User: The target is a toxin from Paraburkholderia unamae.

Target sequence: MDASFVELSLFRVRRPDYLDDEEYRALQNELLVNPAKGDVIKHSGGLRKLRCKDSRRQKGKRGGLRVIYYYYWVGGTQFWMFYIYAKDEMDDLTSHEAKALGVMLDAEIERRIAK

Starting binder sequence: EKEKLDEEEIKRFLKKSRALVKHHEKYPELTDEASFDFLMMKRLFENLKKKYKDYPKVLKEIQSAFDELKKLKEKLQ

Folding the sequences together gives this model.
């Protein structure tokens, strides 16, 4: 199965703070094995939230990482990587924030997939 | 006494805020991204402001970075 990982700018600037290159590659392999592993985020238009270990910041008391992505399987496998955060830095996304992500997803779909 | 200062937390906020300003100066047409980015940074900013209430130099520094992002977002509207 051919697959590609498309990184949105916010994910790209944040990812090095949470996952080094080796940890990110492991995350990518996990998604390749199970593309639908993340839970669908209500009000986001199909974005998923994946929970993963915070190996670099997990020192007994930290929560894990949350990765926001979109899985697109029509015509091939693509993972659009939107956002990453640690649970100990902030609570889960609010409904307002999830809606804003959905608007951003729709704009990206319009730009990349057309129609 | 005062809340203990986590310098890495402050550095991460400043780095992300500055990177977002540069990104949206380069791509002003991505207004939906700018709105989302501002929303997320505002929540982080308010949390830091509350946490470091007793550190005026820290407050001034994070306020300056956030104000720059805010002005950019308003300009893109």
């Amino acid at each position: 199965m051919d697959a590609s990982f498309v990184e949105l700018s916010l994910f790209r600037v944040r990812r090095p703070d949470y996952l080094d290159d080796e940890e990110y590659r492991a995350l990518q392999n996990e998604l390749l094995v199970n593309p639908a592993k993340g839970d669908v985020i209500k009000h986001s238009g199909g974005l998923r939230k994946l929970r993963c270990k915070d190996s670099r910041r997990q020192k007994g008391k930290r929560g894990g990482l949350r990765v926001i992505y979109y899985y697109y399987w029509v015509g091939g496998t693509q993972f659009w990587m939107f956002y990453i955060y640690a649970k100990d830095e902030m609570d889960d996304l609010t409904s307002h924030e999830a809606k804003a992500l959905g608007v951003m997803l729709d704009a990206e779909i319009e730009r990349r997939i057309a129609k | 006494e005062k809340e203990k200062l986590d310098e890495e937390e402050i550095k991460r906020f400043l780095k992300k805020s500055r990177a977002l300003v540069k990104h949206h100066e380069k791509y002003p047409e991505l207004t939906d991204e700018a709105s989302f980015d501002f929303l997320m940074m505002k929540r982080l900013f308010e949390n830091l402001k509350k946490k470091y209430k007793d550190y005026p130099k820290v407050l001034k520094e994070i306020q300056s970075a956030f104000d720059e992002l805010k002005k950019l977002k308003e300009k893109l509207q």

Reply: The changes in binding described here come from a structure prediction model, so structures and outcomes alike are computed rather than measured.

User: What does L39F do in the binder's second helix?

Reply: It is computed to be unfavorable, so the starting design stays. The model cannot place the binder reliably with either leucine or phenylalanine here, leaving no contacts to explain the result.

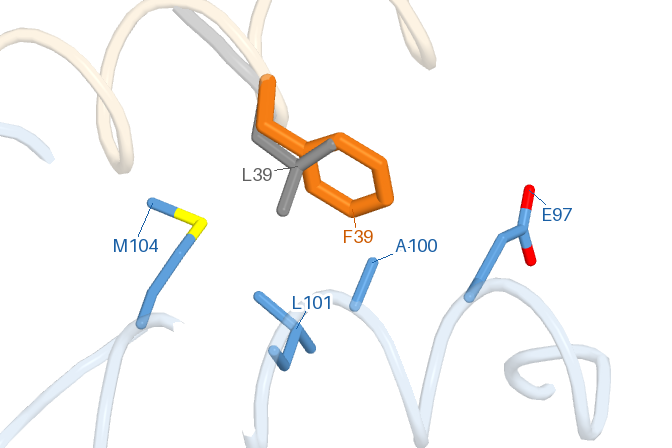
L39F near target Glu97, Ala100, Leu101 and Met104, with the old binder laid onto the new pose, the old side chain gray, the new one orange and target residues blue. Each close-up shows one of several predicted models, with close polar atoms joined by dashes; a bond that most other predictions lack is treated as absent in the text.

User: And R43H, one turn along that helix?

Reply: This variant is less likely to bind, by the model, and is dropped. Histidine is shorter than arginine and usually uncharged, but neither design has a dependable pose that would show why this matters.

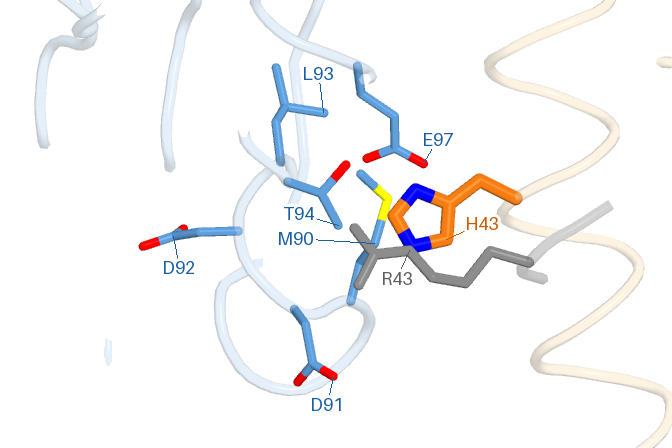
R43H with target Met90, Asp91, Asp92, Leu93, Thr94 and Glu97.

User: What about H23Y in the first helix together with D37N in the second?

Reply: The pair is computed to be favorable and becomes the best design so far. A defined pose now emerges: binder Tyr23 rests against target Ser9, while binder Asn37 hydrogen bonds to that serine and touches target Leu10. A neutral amide may suit this spot better than a charged aspartate, though the two mutations cannot be credited separately.

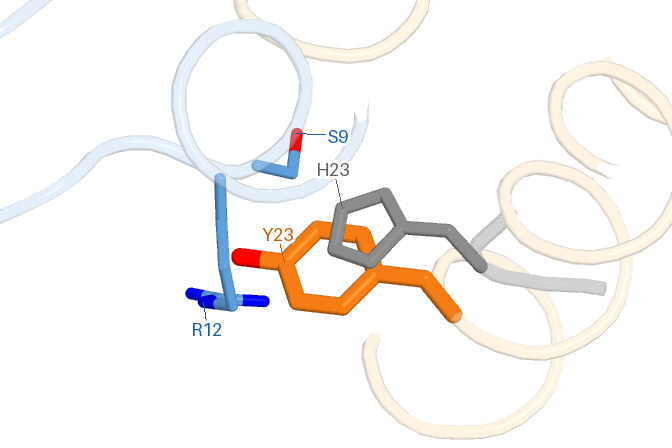
H23Y with target Ser9 and Arg12.

User: How does A19Y fare on top of those?

Reply: By the model, it makes the binder more likely to bind, and it is carried forward. Ala19, in the binder's first helix, only grazes target Val13, whereas tyrosine lies against both Val13 and Ser9. The ring probably fills space along this target helix that a methyl group leaves empty.

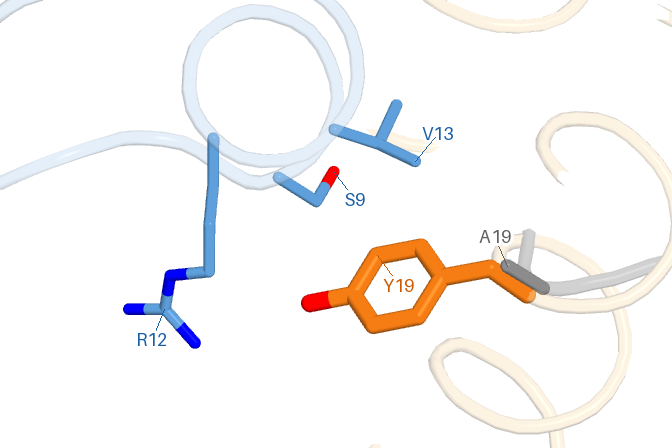
A19Y with target Ser9, Arg12 and Val13.

User: Suppose the second helix takes E33F, N37D and L39K together.

Reply: That combination is computed to be strongly unfavorable and is discarded. Beforehand, binder Glu33 hydrogen bonds to the backbone and side chain of target Ser9 and touches Met104. Binder Asn37 also bonds to Ser9, and binder Leu39 leans on target His96 and Glu97. Afterward there is no reliable pose. Disturbing both of the serine's hydrogen bond partners is a plausible cause, but no mutation is isolated.

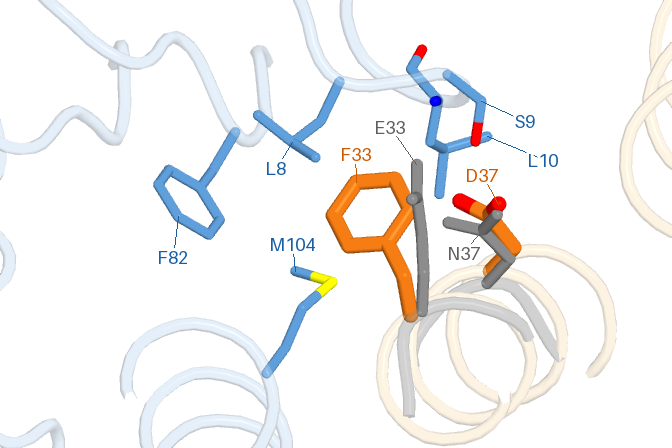
E33F and N37D near target Ser9, Leu10 and Met104, with the variant laid onto the earlier design's pose.

User: What happens with R43E?

Reply: The variant is far less likely to bind, by the model, so Arg43 stays. This binder arginine forms a salt bridge with target Glu97 and lies against Met90 in a target loop. With glutamate, the binder has no settled placement. Reversing the charge presumably turns attraction to Glu97 into repulsion.

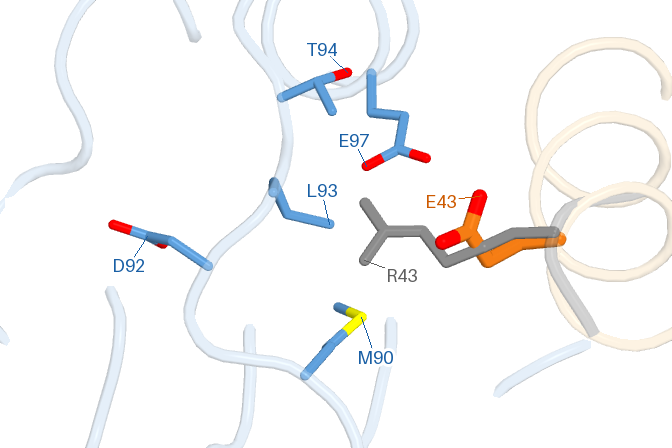
R43E near target Met90, Asp92 and Glu97, with the variant laid onto the earlier design's pose.

User: F36M exchanges one hydrophobic side chain for another. How does it come out?

Reply: It is computed to be very unfavorable and is not kept. Phe36, in the binder's second helix, nestles among target Tyr83, Ala100, Leu101 and Met104, and the predicted pose falls away with methionine. This largely nonpolar patch seems to need a broad, rigid ring that a slim, flexible chain cannot replace.

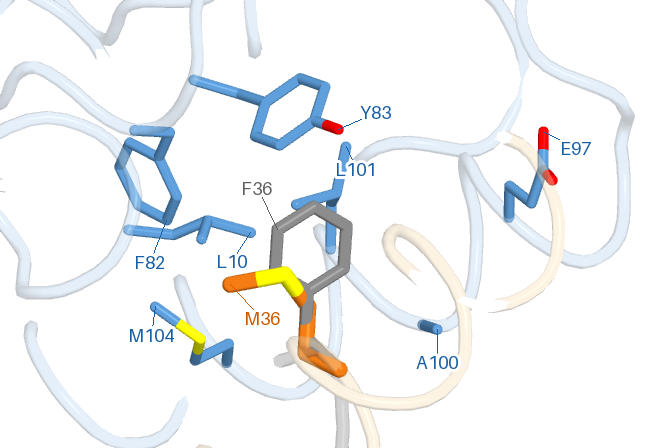
F36M with target Tyr83, Ala100, Leu101 and Met104.

User: And E33L by itself?

Reply: The model rates it much less likely to bind, so it is set aside. Leucine might suit the neighboring target Met104, but it cannot make glutamate's hydrogen bonds to target Ser9, and no dependable pose remains. Those bonds probably help fix the binder's position.

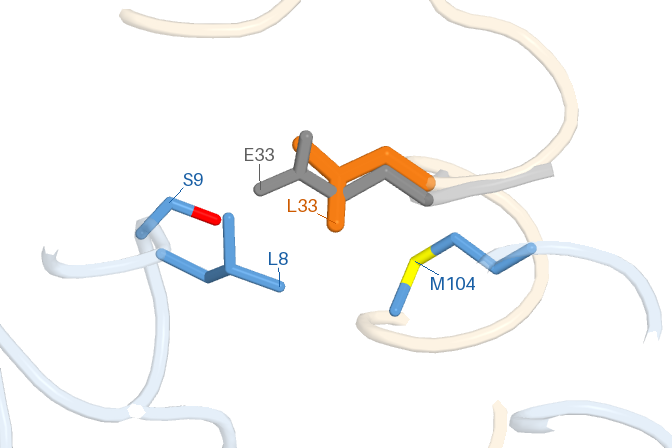
E33L with target Leu8, Ser9 and Met104.

User: What about R12E in the first helix, combined with E33G?

Reply: Together they are computed to be strongly unfavorable, and both are dropped. Binder Arg12 starts with a salt bridge to target Asp17, and binder Glu33 with its bonds to target Ser9, but the variant cannot be placed with confidence. Glutamate could repel Asp17, while glycine gives up those bonds and may loosen the helix. Either could contribute.

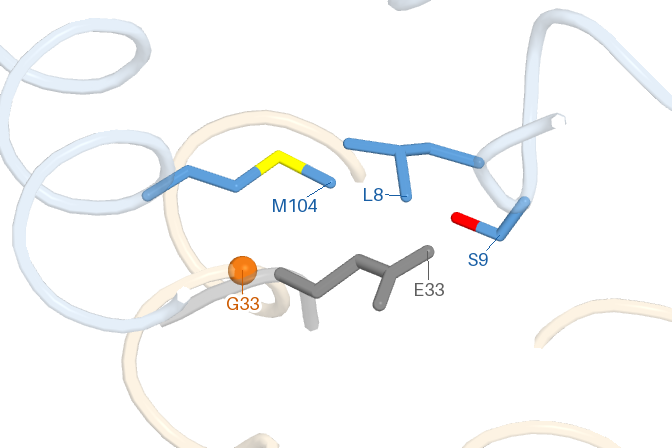
E33G with target Leu8, Ser9 and Met104.

User: And R12Q with E33A, at the same positions?

Reply: This variant is less likely to bind, by the model, and is not kept, although it holds a pose. Binder Gln12 only brushes target Asp17, and binder Ala33 still touches target Met104 but has no bonds to Ser9. Elsewhere, binder Leu20 meets target Leu10 and binder Asp32 forms a salt bridge with target Arg111, apparently without making up for the losses.

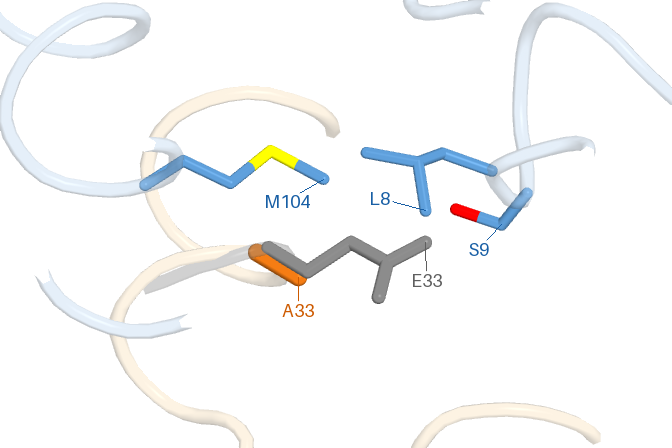
E33A with target Leu8, Ser9 and Met104.

User: What does R12S do alone?

Reply: It is computed to be roughly neutral, so the best design so far keeps Arg12. The binder's serine replaces the salt bridge to target Asp17 with a hydrogen bond. A positive charge thus seems dispensable here, which suggests that losing Glu33 matters more in the previous variant.

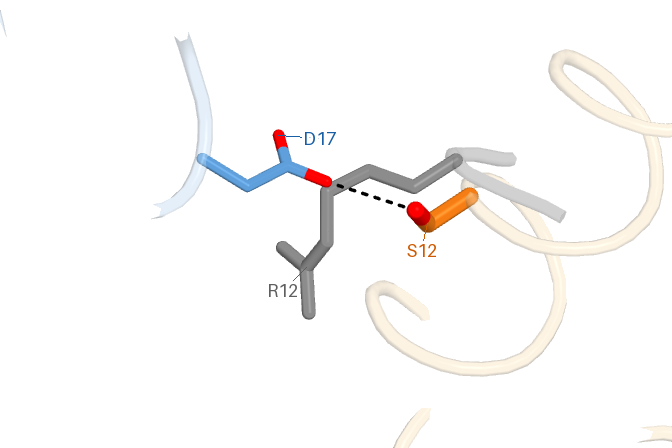
R12S with target Asp17.

User: How about L39F together with M40E?

Reply: By the model, the result is far less likely to bind, and it is discarded. Binder Leu39 rests on target His96 and Glu97, while binder Met40 reaches target Leu10, Tyr83, Met90, Leu93 and Glu97. The variant has no reliable pose. Putting a negative charge among nonpolar residues and beside Glu97 is probably costly, though L39F, already unfavorable in the starting design, may share the blame.

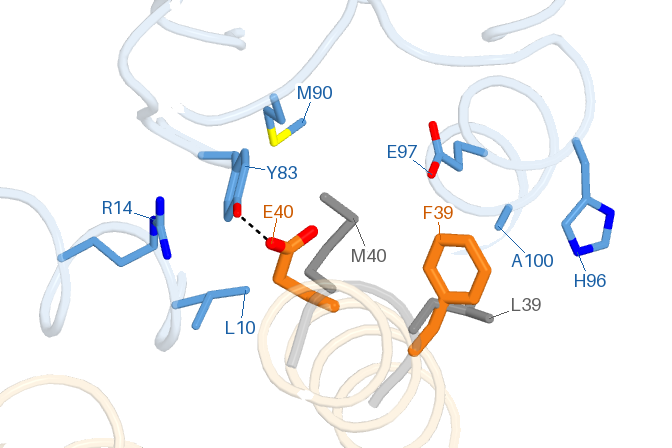
M40E and L39F with target Leu10, Tyr83, Met90, His96 and Glu97.

User: Next, what about R12N, Y23F and M40I?

Reply: The trio is computed to be very unfavorable and is dropped, though a pose survives. Binder Asn12 barely reaches target Asp17, and binder Phe23 still lies on target Ser9 without tyrosine's hydroxyl. Binder Ile40 keeps methionine's partners except target Leu93. Binder Asn37 also loses target Leu10, while binder Leu44 gains target Met90. These modest shifts do not clearly explain so large a drop.

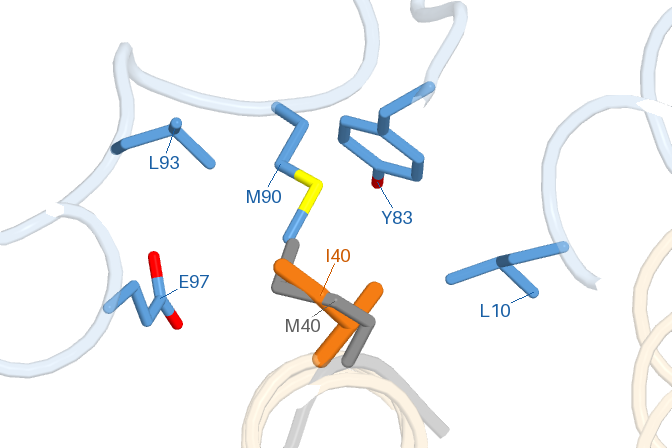
M40I with target Leu10, Tyr83, Met90, Leu93 and Glu97.

User: What is the effect of K16Q in the first helix?

Reply: It is computed to be favorable, giving a new best design so far. Binder Lys16 lies against target Val13 and Arg14 and forms a salt bridge with Asp17. Glutamine keeps the packing and hydrogen bonds to Arg14, plausibly a better neighbor for a neutral amide than for another positive charge. Meanwhile, binder Lys15 pairs with Asp17 and touches Val13, and binder Leu20 meets target Leu10.

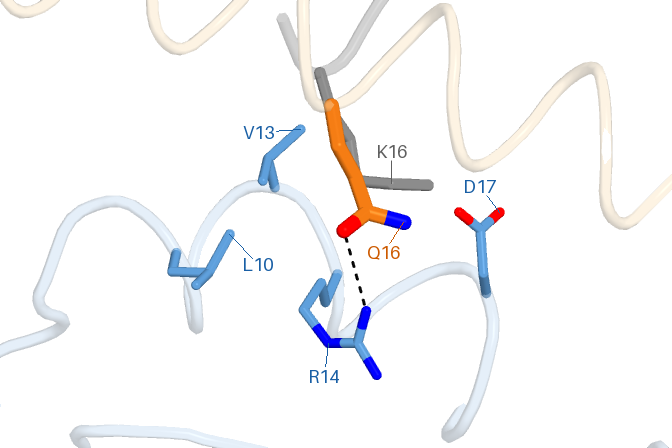
K16Q with target Leu10, Val13, Arg14 and Asp17.

User: And D32E, M40I and S64E together?

Reply: This variant is more likely to bind, by the model, and all three mutations are carried forward. Binder Glu32 touches target Val103, Met104 and Ala107, just as aspartate does. Binder Ile40 keeps target Leu10, Tyr83 and Glu97 but loses Met90 and Leu93. Position 64, in the binder's third helix, has no lasting target contact either way. The contacts do not explain the gain, although glutamate generally suits helices better than aspartate or serine.

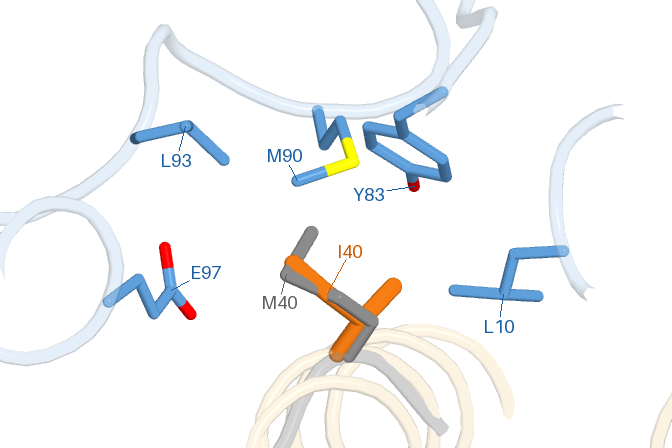
M40I with target Leu10, Tyr83, Met90, Leu93 and Glu97.

User: What comes of R12N, K15R and L72V?

Reply: The model finds it about as likely to bind, so none is adopted. Binder Asn12 touches target Asp17, as Arg12 does by this stage. Binder Arg15 preserves lysine's salt bridge to Asp17 and adds a hydrogen bond to the backbone of target Val13, and binder Gln16 gains one to Asp17. Position 72, in the third helix, makes no steady contact with either side chain. With R12N and M40I each tolerated in other combinations, Y23F becomes the likeliest suspect in their earlier joint drop, though it is never isolated.

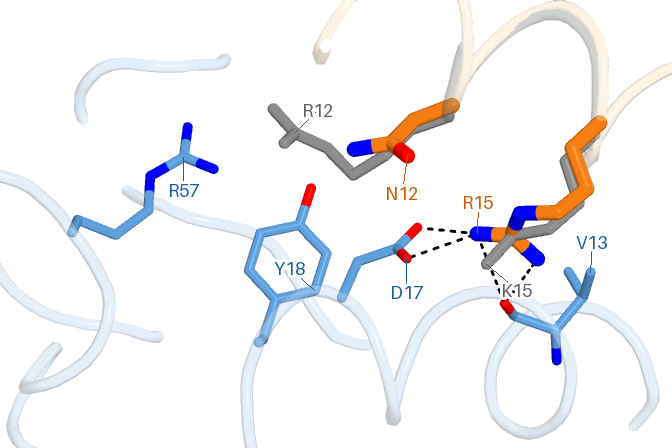
K15R and R12N with target Val13, Asp17, Tyr18 and Arg57.

User: And N47R in the second helix?

Reply: It is computed to make little difference, so Asn47 stays. The binder's asparagine only skims target Glu89, whereas arginine lies against it and hydrogen bonds to its backbone. Binder Arg43 and Leu44 also gain contact with target Met90. Extra contacts at this edge evidently need not improve predicted binding.

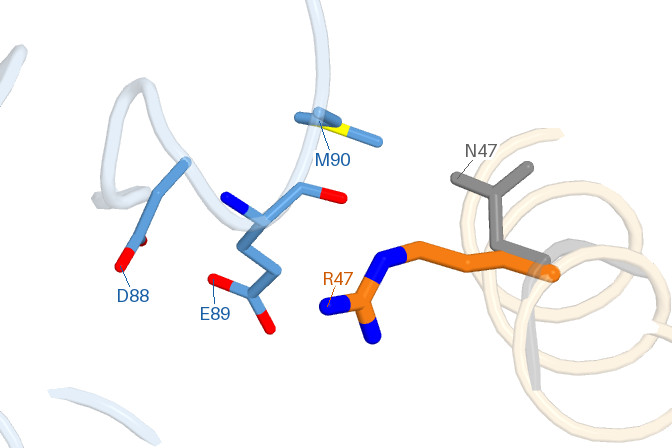
N47R with target Asp88, Glu89 and Met90.

User: Which design is best overall, and what does this target want from a binder?

Reply: The best carries A19Y, H23Y, D37N, K16Q, D32E, M40I and S64E. It has a confidently predicted interface and, by the model, is far more likely to bind than the starting design.

Final binder sequence: EKEKLDEEEIKRFLKQSRYLVKYHEKYPELTEEASFNFLIMKRLFENLKKKYKDYPKVLKEIQEAFDELKKLKEKLQ

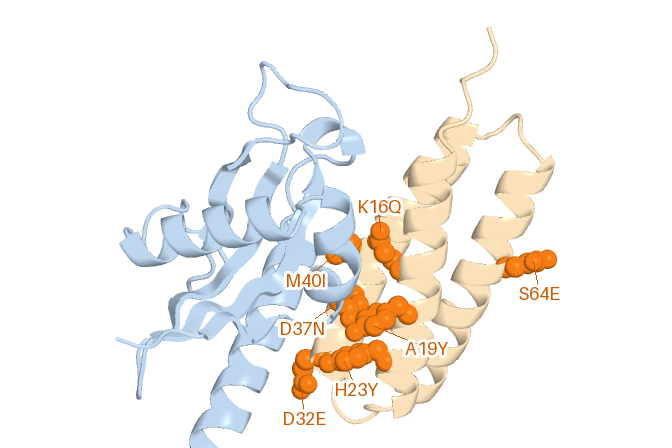
The whole final complex, with the target pale blue, the binder pale orange and side chains that differ from the start as orange spheres.

The predictions favor a nonpolar center on the binder's second helix, with aromatic Phe36 against target Ala100, Leu101 and Met104, isoleucine or methionine at 40 against target Leu10 and Tyr83, and Leu39 alongside. On either side, binder Glu33 and Asn37 hydrogen bond to target Ser9, and positively charged binder Arg43 pairs with target Glu97 while bonding to the backbone of Asp91 and Asp92.

On the binder's first helix, they favor Tyr19 and Tyr23 along the target's Ser9 to Val13 stretch, neutral Gln16 beside target Arg14, and lysine or arginine at 15 facing target Asp17. Binder positions 12 and 47 appear more forgiving.

The predictions argue against removing the ring at 36, the hydrogen bonding side chain at 33 or the positive charge at 43. Less certainly, since the evidence comes from combined mutations, they also discourage acidic residues at 37 and 40 and phenylalanine at 23.